# Sequential substitution of a nanobody against a Rap1a immunity protein domain

The target was the Rap1a immunity protein domain-containing protein from Alphaproteobacteria, and the starting binder was a nanobody. Residues are numbered sequentially along each chain as shown.

Target sequence: MRKSSLAQIAAITAIAFASSMPTYAASESVKTKEFLTYDYASQEYFIKLTINTATVIATQIRPDMAQCIASWYGDTPAETKKKDAEILATMKRLPETYPSAVLIAILQKHCGKFGK

Starting nanobody sequence: QVQLQESGGGLVQPGGSLRLSCAASGLSDDVDFESWYRQAPGKERELVATTFSSGGITQYADSVKGRFTISRDNAKNTVSLQMNSLKPEDTAVYYCNLVDLEEDGADLYWGQGTQVTVSS

Predicted starting complex, target first:
């Protein structure tokens, strides 16, 4: 049994509304140039979350790397703020990549590679 | 002094394949990112593919996913772009890009470019 066009309009409207939602929650699709336009609190949250996650992973597979990341990033607000600024300056040079990729590359430059 | 040389460009029919290569000389240290960019006439340069030198993570432009593959040969210090199922829209000059991260910045190295033309 075929429904009237009213039911099809409602379904199309719901799909169109859902598809118009911004994809900002999908951080892997956001390029570094767009990330750099976000407010500092959002940038700081991303950096700290990513470093914390990388450290947890490293603790499981490369404990010396985990220790290096913790020592490199620091544990005081002054230390981490300085490192956040350096990370953001590096990201500015790489506007077409993803911020997670840049940040992980920075950690691996300083502390060795996860897969080695 | 770092120098990059692209090769493998040319004329190919739609549906065909090409493999681009980028040979680097003058590098004393490992680079952190290796990328291919392209620029069509009248358009801005766009990222096509990026890989970390450590491997494991790659990024592709949506328009090339499933058709292009970036790879690295560490023994030869080369990065390659395998381009399959080529379309006229892939016509552009392709540039190799290498990035060496610094503490608060990055050094970027660019090749001269190699022409890819996809035409029937």
């Amino acid at each position: 049994m075929r429904k009237s066009s009213l039911a099809q309009i409602a379904a199309i409207t719901a799909i169109a509304f859902a598809s118009s939602m911004p994809t900002y929650a999908a951080s892997e699709s956001v390029k570094t140039k767009e990330f750099l336009t976000y407010d500092y609190a959002s940038q700081e949250y991303f950096i700290k979350l990513t470093i914390n996650t990388a450290t947890v992973i490293a603790t499981q597979i490369r404990p010396d790397m985990a220790q290096c990341i913790a020592s490199w990033y620091g544990d005081t607000p002054a230390e981490t703020k300085k490192k956040d600024a350096e990370i953001l300056a590096t990201m500015k040079r790489l506007p077409e990549t993803y911020p997670s990729a840049v940040l992980i590359a920075i950690l691996q430059k300083h502390c060795g590679k996860f897969g080695k | 002094q770092v120098q990059l040389q692209e090769s493998g460009g040319g004329l190919v029919q739609p549906g065909g394949s090409l493999r681009l290569s980028c040979a680097a000389s003058g590098l004393s240290d490992d680079v952190d990112f290796e990328s291919w960019y392209r620029q069509a006439p009248g358009k801005e340069r766009e990222l096509v593919a990026t890989t970390f030198s450590s491997g494991g993570i790659t990024q592709y432009a949506d328009s090339v996913k499933g058709r292009f593959t970036i790879s690295r040969d560490n023994a030869k210090n080369t990065v390659s772009l395998q381009m399959n199922s080529l379309k006229p829209e892939d016509t552009a000059v392709y540039y190799c890009n290498l990035v060496d991260l610094e503490e608060d910045g990055a050094d970027l190295y660019w090749g001269q470019g190699t022409q890819v033309t996809v035409s029937s």

The structures were computed, and every verdict on binding below was derived from scores of those predicted interfaces, not from measurement.

## 1. D104->S

The starting design served as the first parent. Its D104, in CDR3, lay against E86 of the target. The substitution D104->S replaced a charged side chain with a small, neutral, polar one. With the parent as the baseline, D104->S was predicted to keep affinity for the target at baseline, and the parent was retained. S104 still rested against E86. The negative charge at this position therefore appeared to contribute little.

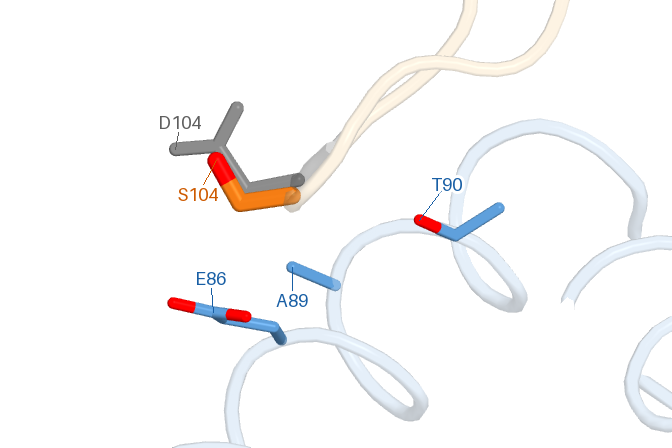
Close-up of D104->S near target residues E86, A89 and T90, with the old side chain in gray, the new one in orange and the target's residues in blue. Each close-up shows one of several predicted models, with close polar atoms joined by dashes; a bond that most other predictions lack is treated as absent in the text.

## 2. D30->Q/S53->W/V99->F

This mutant combined three substitutions. In the parent, D30 (CDR1) made only marginal contact with the target's K109, S53 (CDR2) did the same with K113, and V99 (CDR3) sat against L94. As a variant of the parent, D30->Q/S53->W/V99->F was predicted to be a weaker binder of the target, and it was not carried forward. The model did not settle on a trustworthy arrangement, so no new contacts could be read. The loss could not be assigned to any one of the three changes.

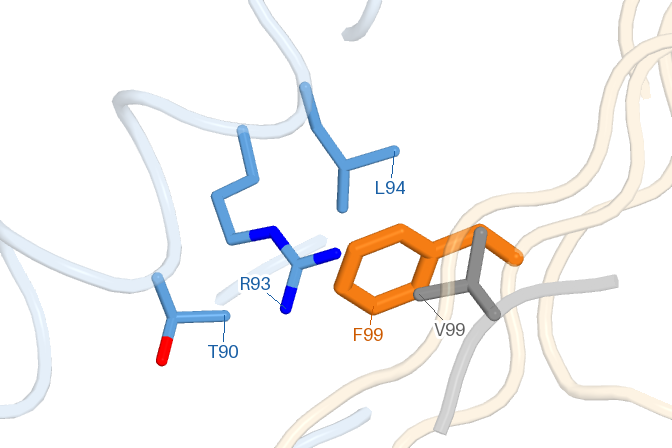
Close-up of V99->F near target residues T90, R93 and L94.

## 3. L101->N

L101, in CDR3, placed an apolar side chain against A105 and I106 of the target. The substitution L101->N put a polar amide there. With L101->N in place, the target was predicted to be engaged worse than by the parent, which therefore stood. The binder shifted on the target: N101 now hydrogen-bonded to T90 and, through its backbone, to K109, and it touched I106 but no longer A105. Elsewhere, G105 of the binder lost its backbone hydrogen bond to T90, and Y37 and D104 lost their contacts with E96 and E86. A likely reason is that a polar amide suited this largely apolar spot poorly, despite the new hydrogen bonds.

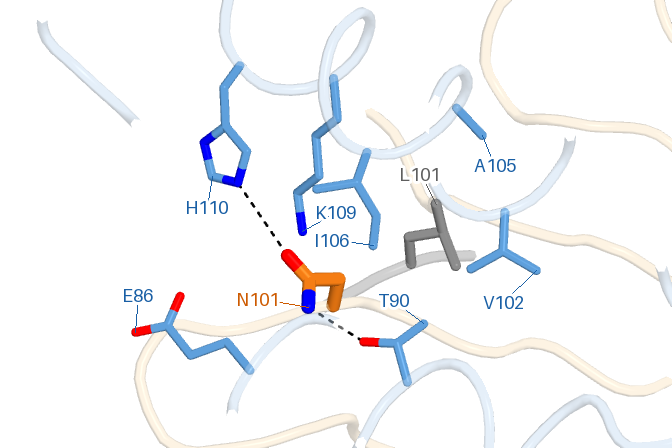
Close-up of L101->N near target residues E86, T90, V102, A105, I106, K109 and H110.

## 4. S54->T

S54, in CDR2, rested against K113 of the target. S54->T kept the hydroxyl group and added a methyl group. It seemed from the prediction that the S54->T mutant bound the target about as strongly as the parent, so the parent was unchanged. T54 maintained the contact with K113. The two side chains are close in size and polarity, which probably accounts for the similar result.

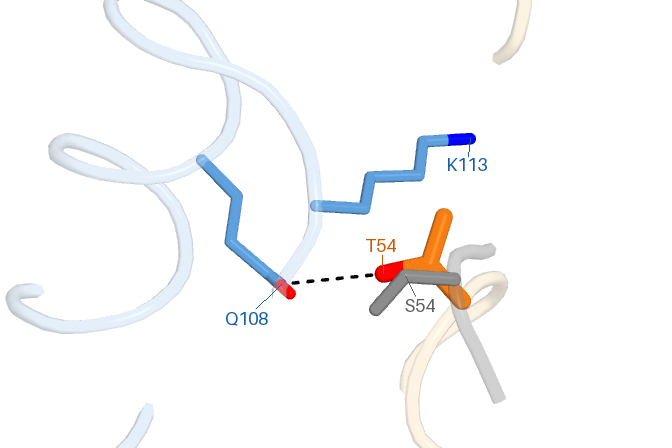
Close-up of S54->T near target residues Q108 and K113.

## 5. L101->T

Position 101 was tested again, from the same parent, in which L101 lay against A105 and I106 of the target. L101->T introduced a smaller side chain that carries both a hydroxyl and a methyl group. For this binder, L101->T was predicted to be binding-neutral, and the parent was kept. T101 held on to A105 but lost I106. Among the neighboring changes, F52 of the binder gained contact with I104 and A106 with L94, while S54 lost K113 and L108 lost R93. Threonine's methyl group may have preserved enough apolar character where asparagine had not.

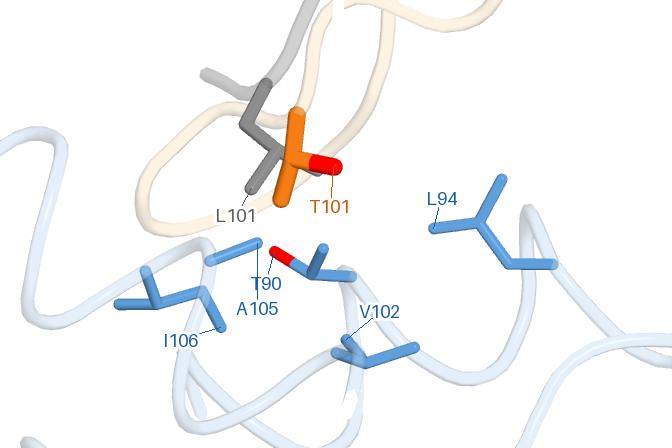
Close-up of L101->T near target residues T90, L94, V102, A105 and I106.

## 6. L108->H

L108, near the end of CDR3, set an apolar side chain against R93 of the target. L108->H exchanged it for a polar aromatic ring. With the parent as the baseline, L108->H was predicted to raise affinity for the target, and this mutant became the new parent. The side chain of H108 hydrogen-bonded to the backbone of R93, while Y37 of the binder gave up its contact with E96. A polar group able to hydrogen-bond plausibly suited the surroundings of R93 better than leucine did.

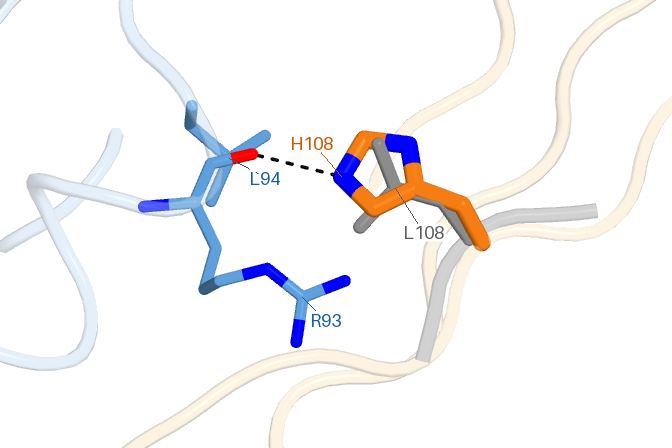
Close-up of L108->H near target residues R93 and L94.

## 7. I57->F

I57, in CDR2, had no steady contact with the target in the parent. I57->F replaced it with a larger, aromatic side chain. As a variant of the parent, I57->F was predicted to be a much stronger binder of the target, and it was carried forward as the next parent. F57 rested against the target's Y98 and A101, and the side chain of the neighboring Q59 gained a hydrogen bond to the backbone of Y98. The likely reason is that the aromatic ring buried apolar surface that isoleucine had left uncovered.

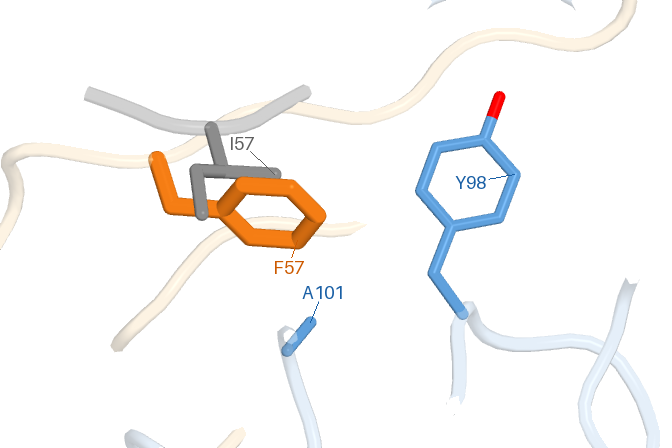
Close-up of I57->F near target residues Y98 and A101.

## 8. A106->L

A106, in CDR3, touched R93 of the target and made a backbone hydrogen bond to it. A106->L enlarged the side chain without making it polar. With A106->L in place, the target was predicted to be engaged far worse than by the parent, and the substitution was dropped. L106 reached both R93 and L94, but the backbone hydrogen bond was gone. D32 lost its packing against K109, and Q59 lost its hydrogen bond to Y98. The bulkier side chain probably disturbed a closely fitted stretch of the loop.

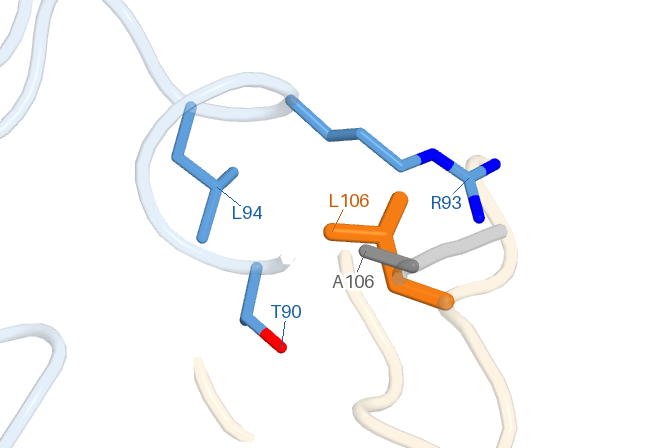
Close-up of A106->L near target residues T90, R93 and L94.

## 9. S54->F/V99->F/G105->F

Three phenylalanines were introduced together. In the parent, S54 contacted K113 of the target, V99 contacted L94, and G105 made a backbone hydrogen bond to T90. It seemed from the prediction that the S54->F/V99->F/G105->F mutant bound the target far less strongly than the parent, which was retained. F54 stayed on K113, and F99 kept L94 while adding R93, but F105 had no steady contact. Although D107 of the binder gained a salt bridge with R93, E103 and D104 both lost E86. The lost hydrogen bond at position 105 may have contributed, but the three effects could not be separated.

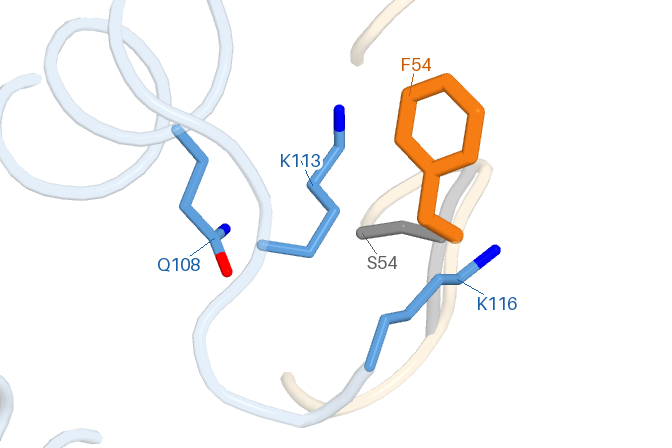
Close-up of S54->F near target residues Q108, K113 and K116.

## 10. F52->Y

F52, in CDR2, lay against A101, I104 and A105 of the target, a wholly apolar group. F52->Y added a single hydroxyl to the ring. For this binder, F52->Y was predicted to hinder binding, and the parent remained in place. Y52 hydrogen-bonded to Q108 and kept A105, but it lost A101 and I104. F33 of the binder also came away from A101 and V102. The polar hydroxyl probably fitted this apolar patch poorly, and the one new hydrogen bond did not compensate.

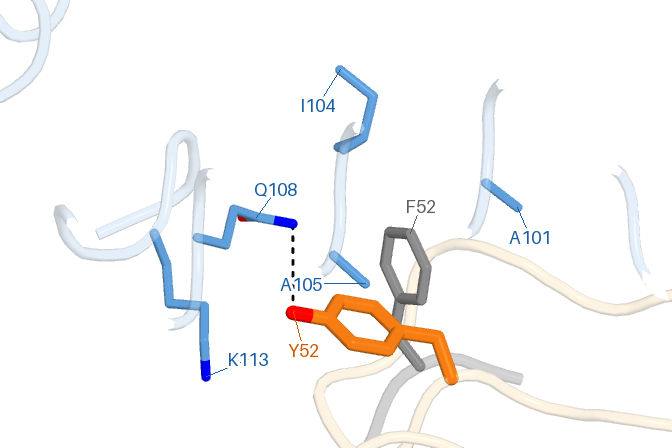
Close-up of F52->Y near target residues A101, I104, A105, Q108 and K113.

## 11. D32->N/F33->R/G105->S

This mutant altered two CDR1 positions and one in CDR3. In the parent, D32 formed a salt bridge with the target's K109, F33 was set among L94, A101, V102 and A105, and G105 made its backbone hydrogen bond to T90. With the parent as the baseline, D32->N/F33->R/G105->S was predicted to lower affinity for the target greatly, and it was rejected. No reliable arrangement emerged, so the new contacts remained unknown. Losing a negative charge opposite a lysine and placing a positive one in apolar surroundings are both plausible causes, but neither was isolated.

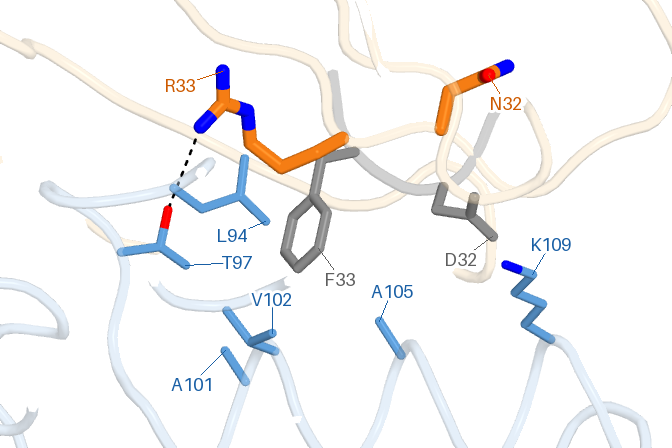
Close-up of F33->R and D32->N near target residues L94, T97, A101, V102, A105 and K109.

## 12. L101->P

L101 still covered A105 and I106 of the target in the current parent. L101->P substituted a rigid, cyclic residue. As a variant of the parent, L101->P was predicted to be a much weaker binder of the target, and the parent was kept. P101 made only marginal contact with T90, L94, A105 and K109. D32 lost its salt bridge with K109, and Q59 its hydrogen bond to Y98. Proline's rigidity probably forced the loop out of a favorable shape, with effects beyond the substituted position.

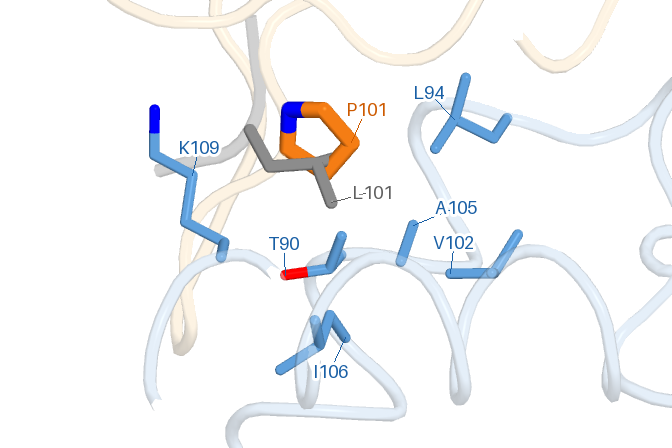
Close-up of L101->P near target residues T90, L94, V102, A105, I106 and K109.

## 13. A106->Q

A106, which touched R93 of the target and hydrogen-bonded to it through its backbone, was replaced by a longer, polar residue. With A106->Q in place, the target was predicted to be engaged far worse than by the parent, so this mutant was also set aside. Q106 had no steady contact with the target. F33 lost L94, and S54 exchanged its contact with K113 for a hydrogen bond to Q108. As with leucine, the larger side chain appeared to be poorly accommodated, whatever its polarity.

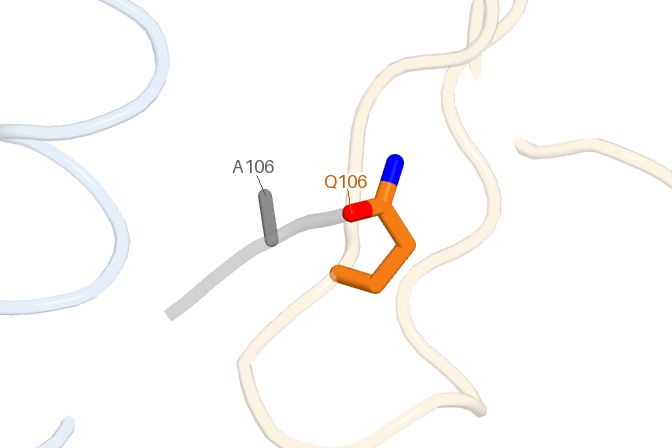
Close-up of A106->Q, with the old binder laid onto the new pose and no target residue close enough to be drawn.

## 14. E103->M

E103, in CDR3, lay against E86 of the target, placing two negative charges close together. E103->M removed the binder's charge while keeping a long side chain. It seemed from the prediction that the E103->M mutant bound the target about as strongly as the parent, which was left unchanged. M103 kept its contact with E86. The proximity of like charges therefore seemed to cost little here, since relieving it brought no clear benefit.

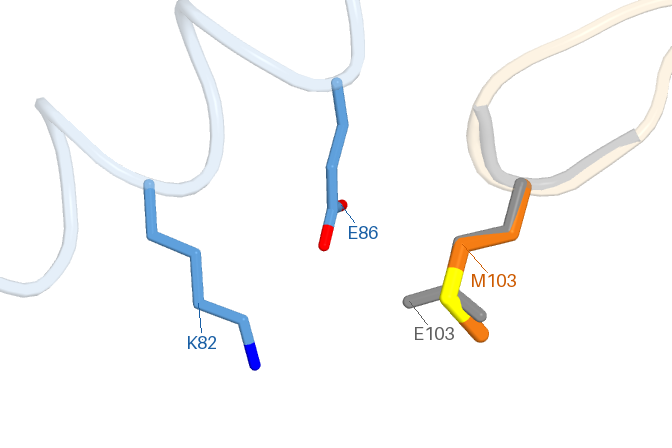
Close-up of E103->M near target residues K82 and E86.

## 15. D32->G

D32, in CDR1, both touched K109 of the target and formed a salt bridge with it. D32->G removed the side chain altogether. For this binder, D32->G was predicted to hinder binding, and D32 was retained in the parent. G32 had no steady contact with the target. The loss of an attractive pairing between opposite charges is the simplest explanation.

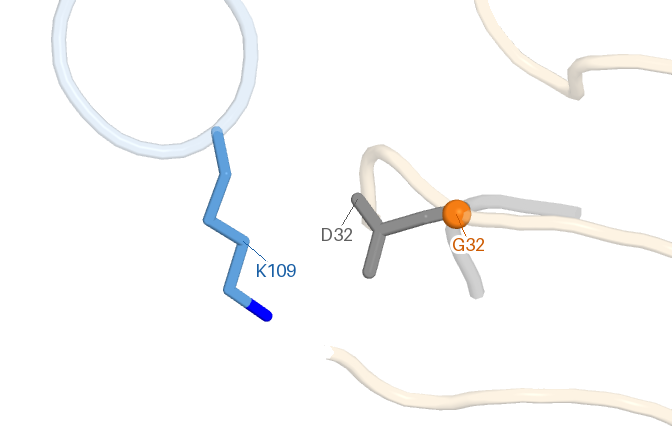
Close-up of D32->G near target residue K109.

## 16. E102->L/E103->D/D104->G

Three adjacent CDR3 residues were replaced together. In the parent, E102 made slight contact with T90 of the target, while E103 and D104 both lay against E86. With the parent as the baseline, E102->L/E103->D/D104->G was predicted to raise affinity for the target, and the triple mutant became the new parent. L102 and G104 each made a backbone hydrogen bond to T90, and D103 hydrogen-bonded to H110 while remaining near E86. These added hydrogen bonds may explain the gain, but the contribution of each substitution was not resolved.

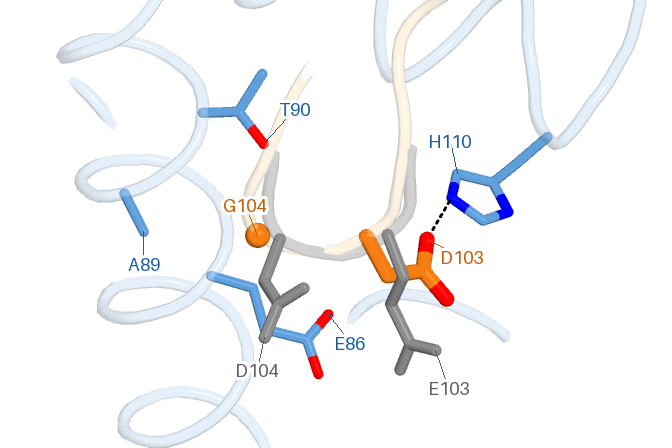
Close-up of E103->D and D104->G near target residues E86, A89, T90 and H110, with the old binder laid onto the new pose.

## 17. D100->E

D100, in CDR3, formed a salt bridge with K109 of the target. D100->E kept the charge but lengthened the side chain. As a variant of the parent, D100->E was predicted to be an equally effective binder of the target, and the parent was not replaced. E100 made only slight contact with K109. The contacts alone do not explain why the lost salt bridge had no visible cost, although D32 also pairs with this lysine.

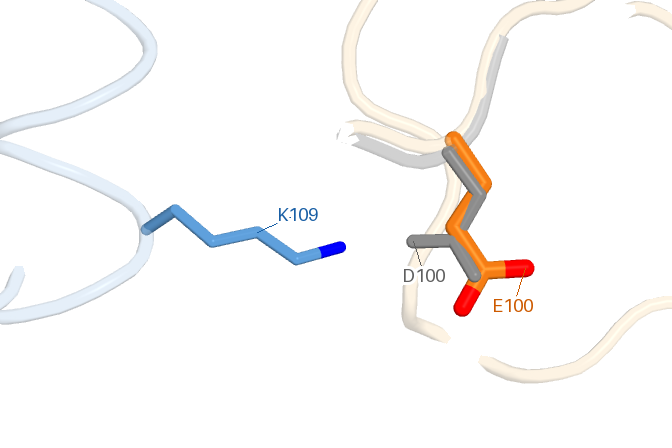
Close-up of D100->E near target residue K109.

## The best design

The best design was the parent left standing after these trials. It carried I57->F, E102->L, E103->D, D104->G and L108->H, and it was predicted to bind much more strongly than the starting nanobody.

Best design sequence: QVQLQESGGGLVQPGGSLRLSCAASGLSDDVDFESWYRQAPGKERELVATTFSSGGFTQYADSVKGRFTISRDNAKNTVSLQMNSLKPEDTAVYYCNLVDLLDGGADHYWGQGTQVTVSS

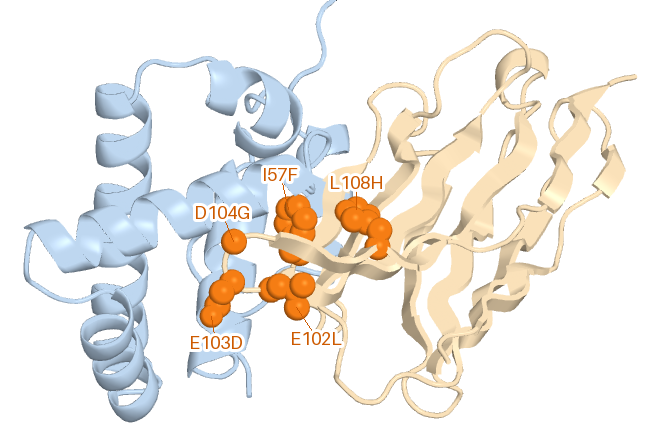
The whole final complex, with the target in pale blue, the binder in pale orange and the side chains that differ from the start shown as orange spheres.

## What this target wants from a binder

The predictions favored apolar, largely aromatic side chains over the target's L94, Y98, A101, V102, I104 and A105. F52 and F57 served this surface from CDR2, and even one added hydroxyl at position 52 was unfavorable. F33 appeared to play the same part from CDR1, although it was changed only alongside other residues. Position 101 accepted leucine or threonine but not asparagine or proline.

Opposite K109, the predictions favored an acidic residue at position 32. The acid at position 100 tolerated a change in length, but its charge was never removed. Near E86, positions 103 and 104 were permissive, so a negative charge there was neither required nor clearly harmful.

Around T90 and R93, the CDR3 backbone appeared to matter as much as its side chains. Alanine was favored at position 106, where both larger residues were costly, and histidine was favored over leucine at 108. Glycine at 105 probably deserves to be kept, but it was replaced only in combinations. The benefit of L102, D103 and G104 likewise belongs to the set. At the edge of the site, near K113, serine and threonine served equally well at position 54.

For a related design, the predictions favor filling the apolar patch with aromatic residues, keeping an acid opposite K109, and avoiding bulk or rigidity where the CDR3 backbone meets the target.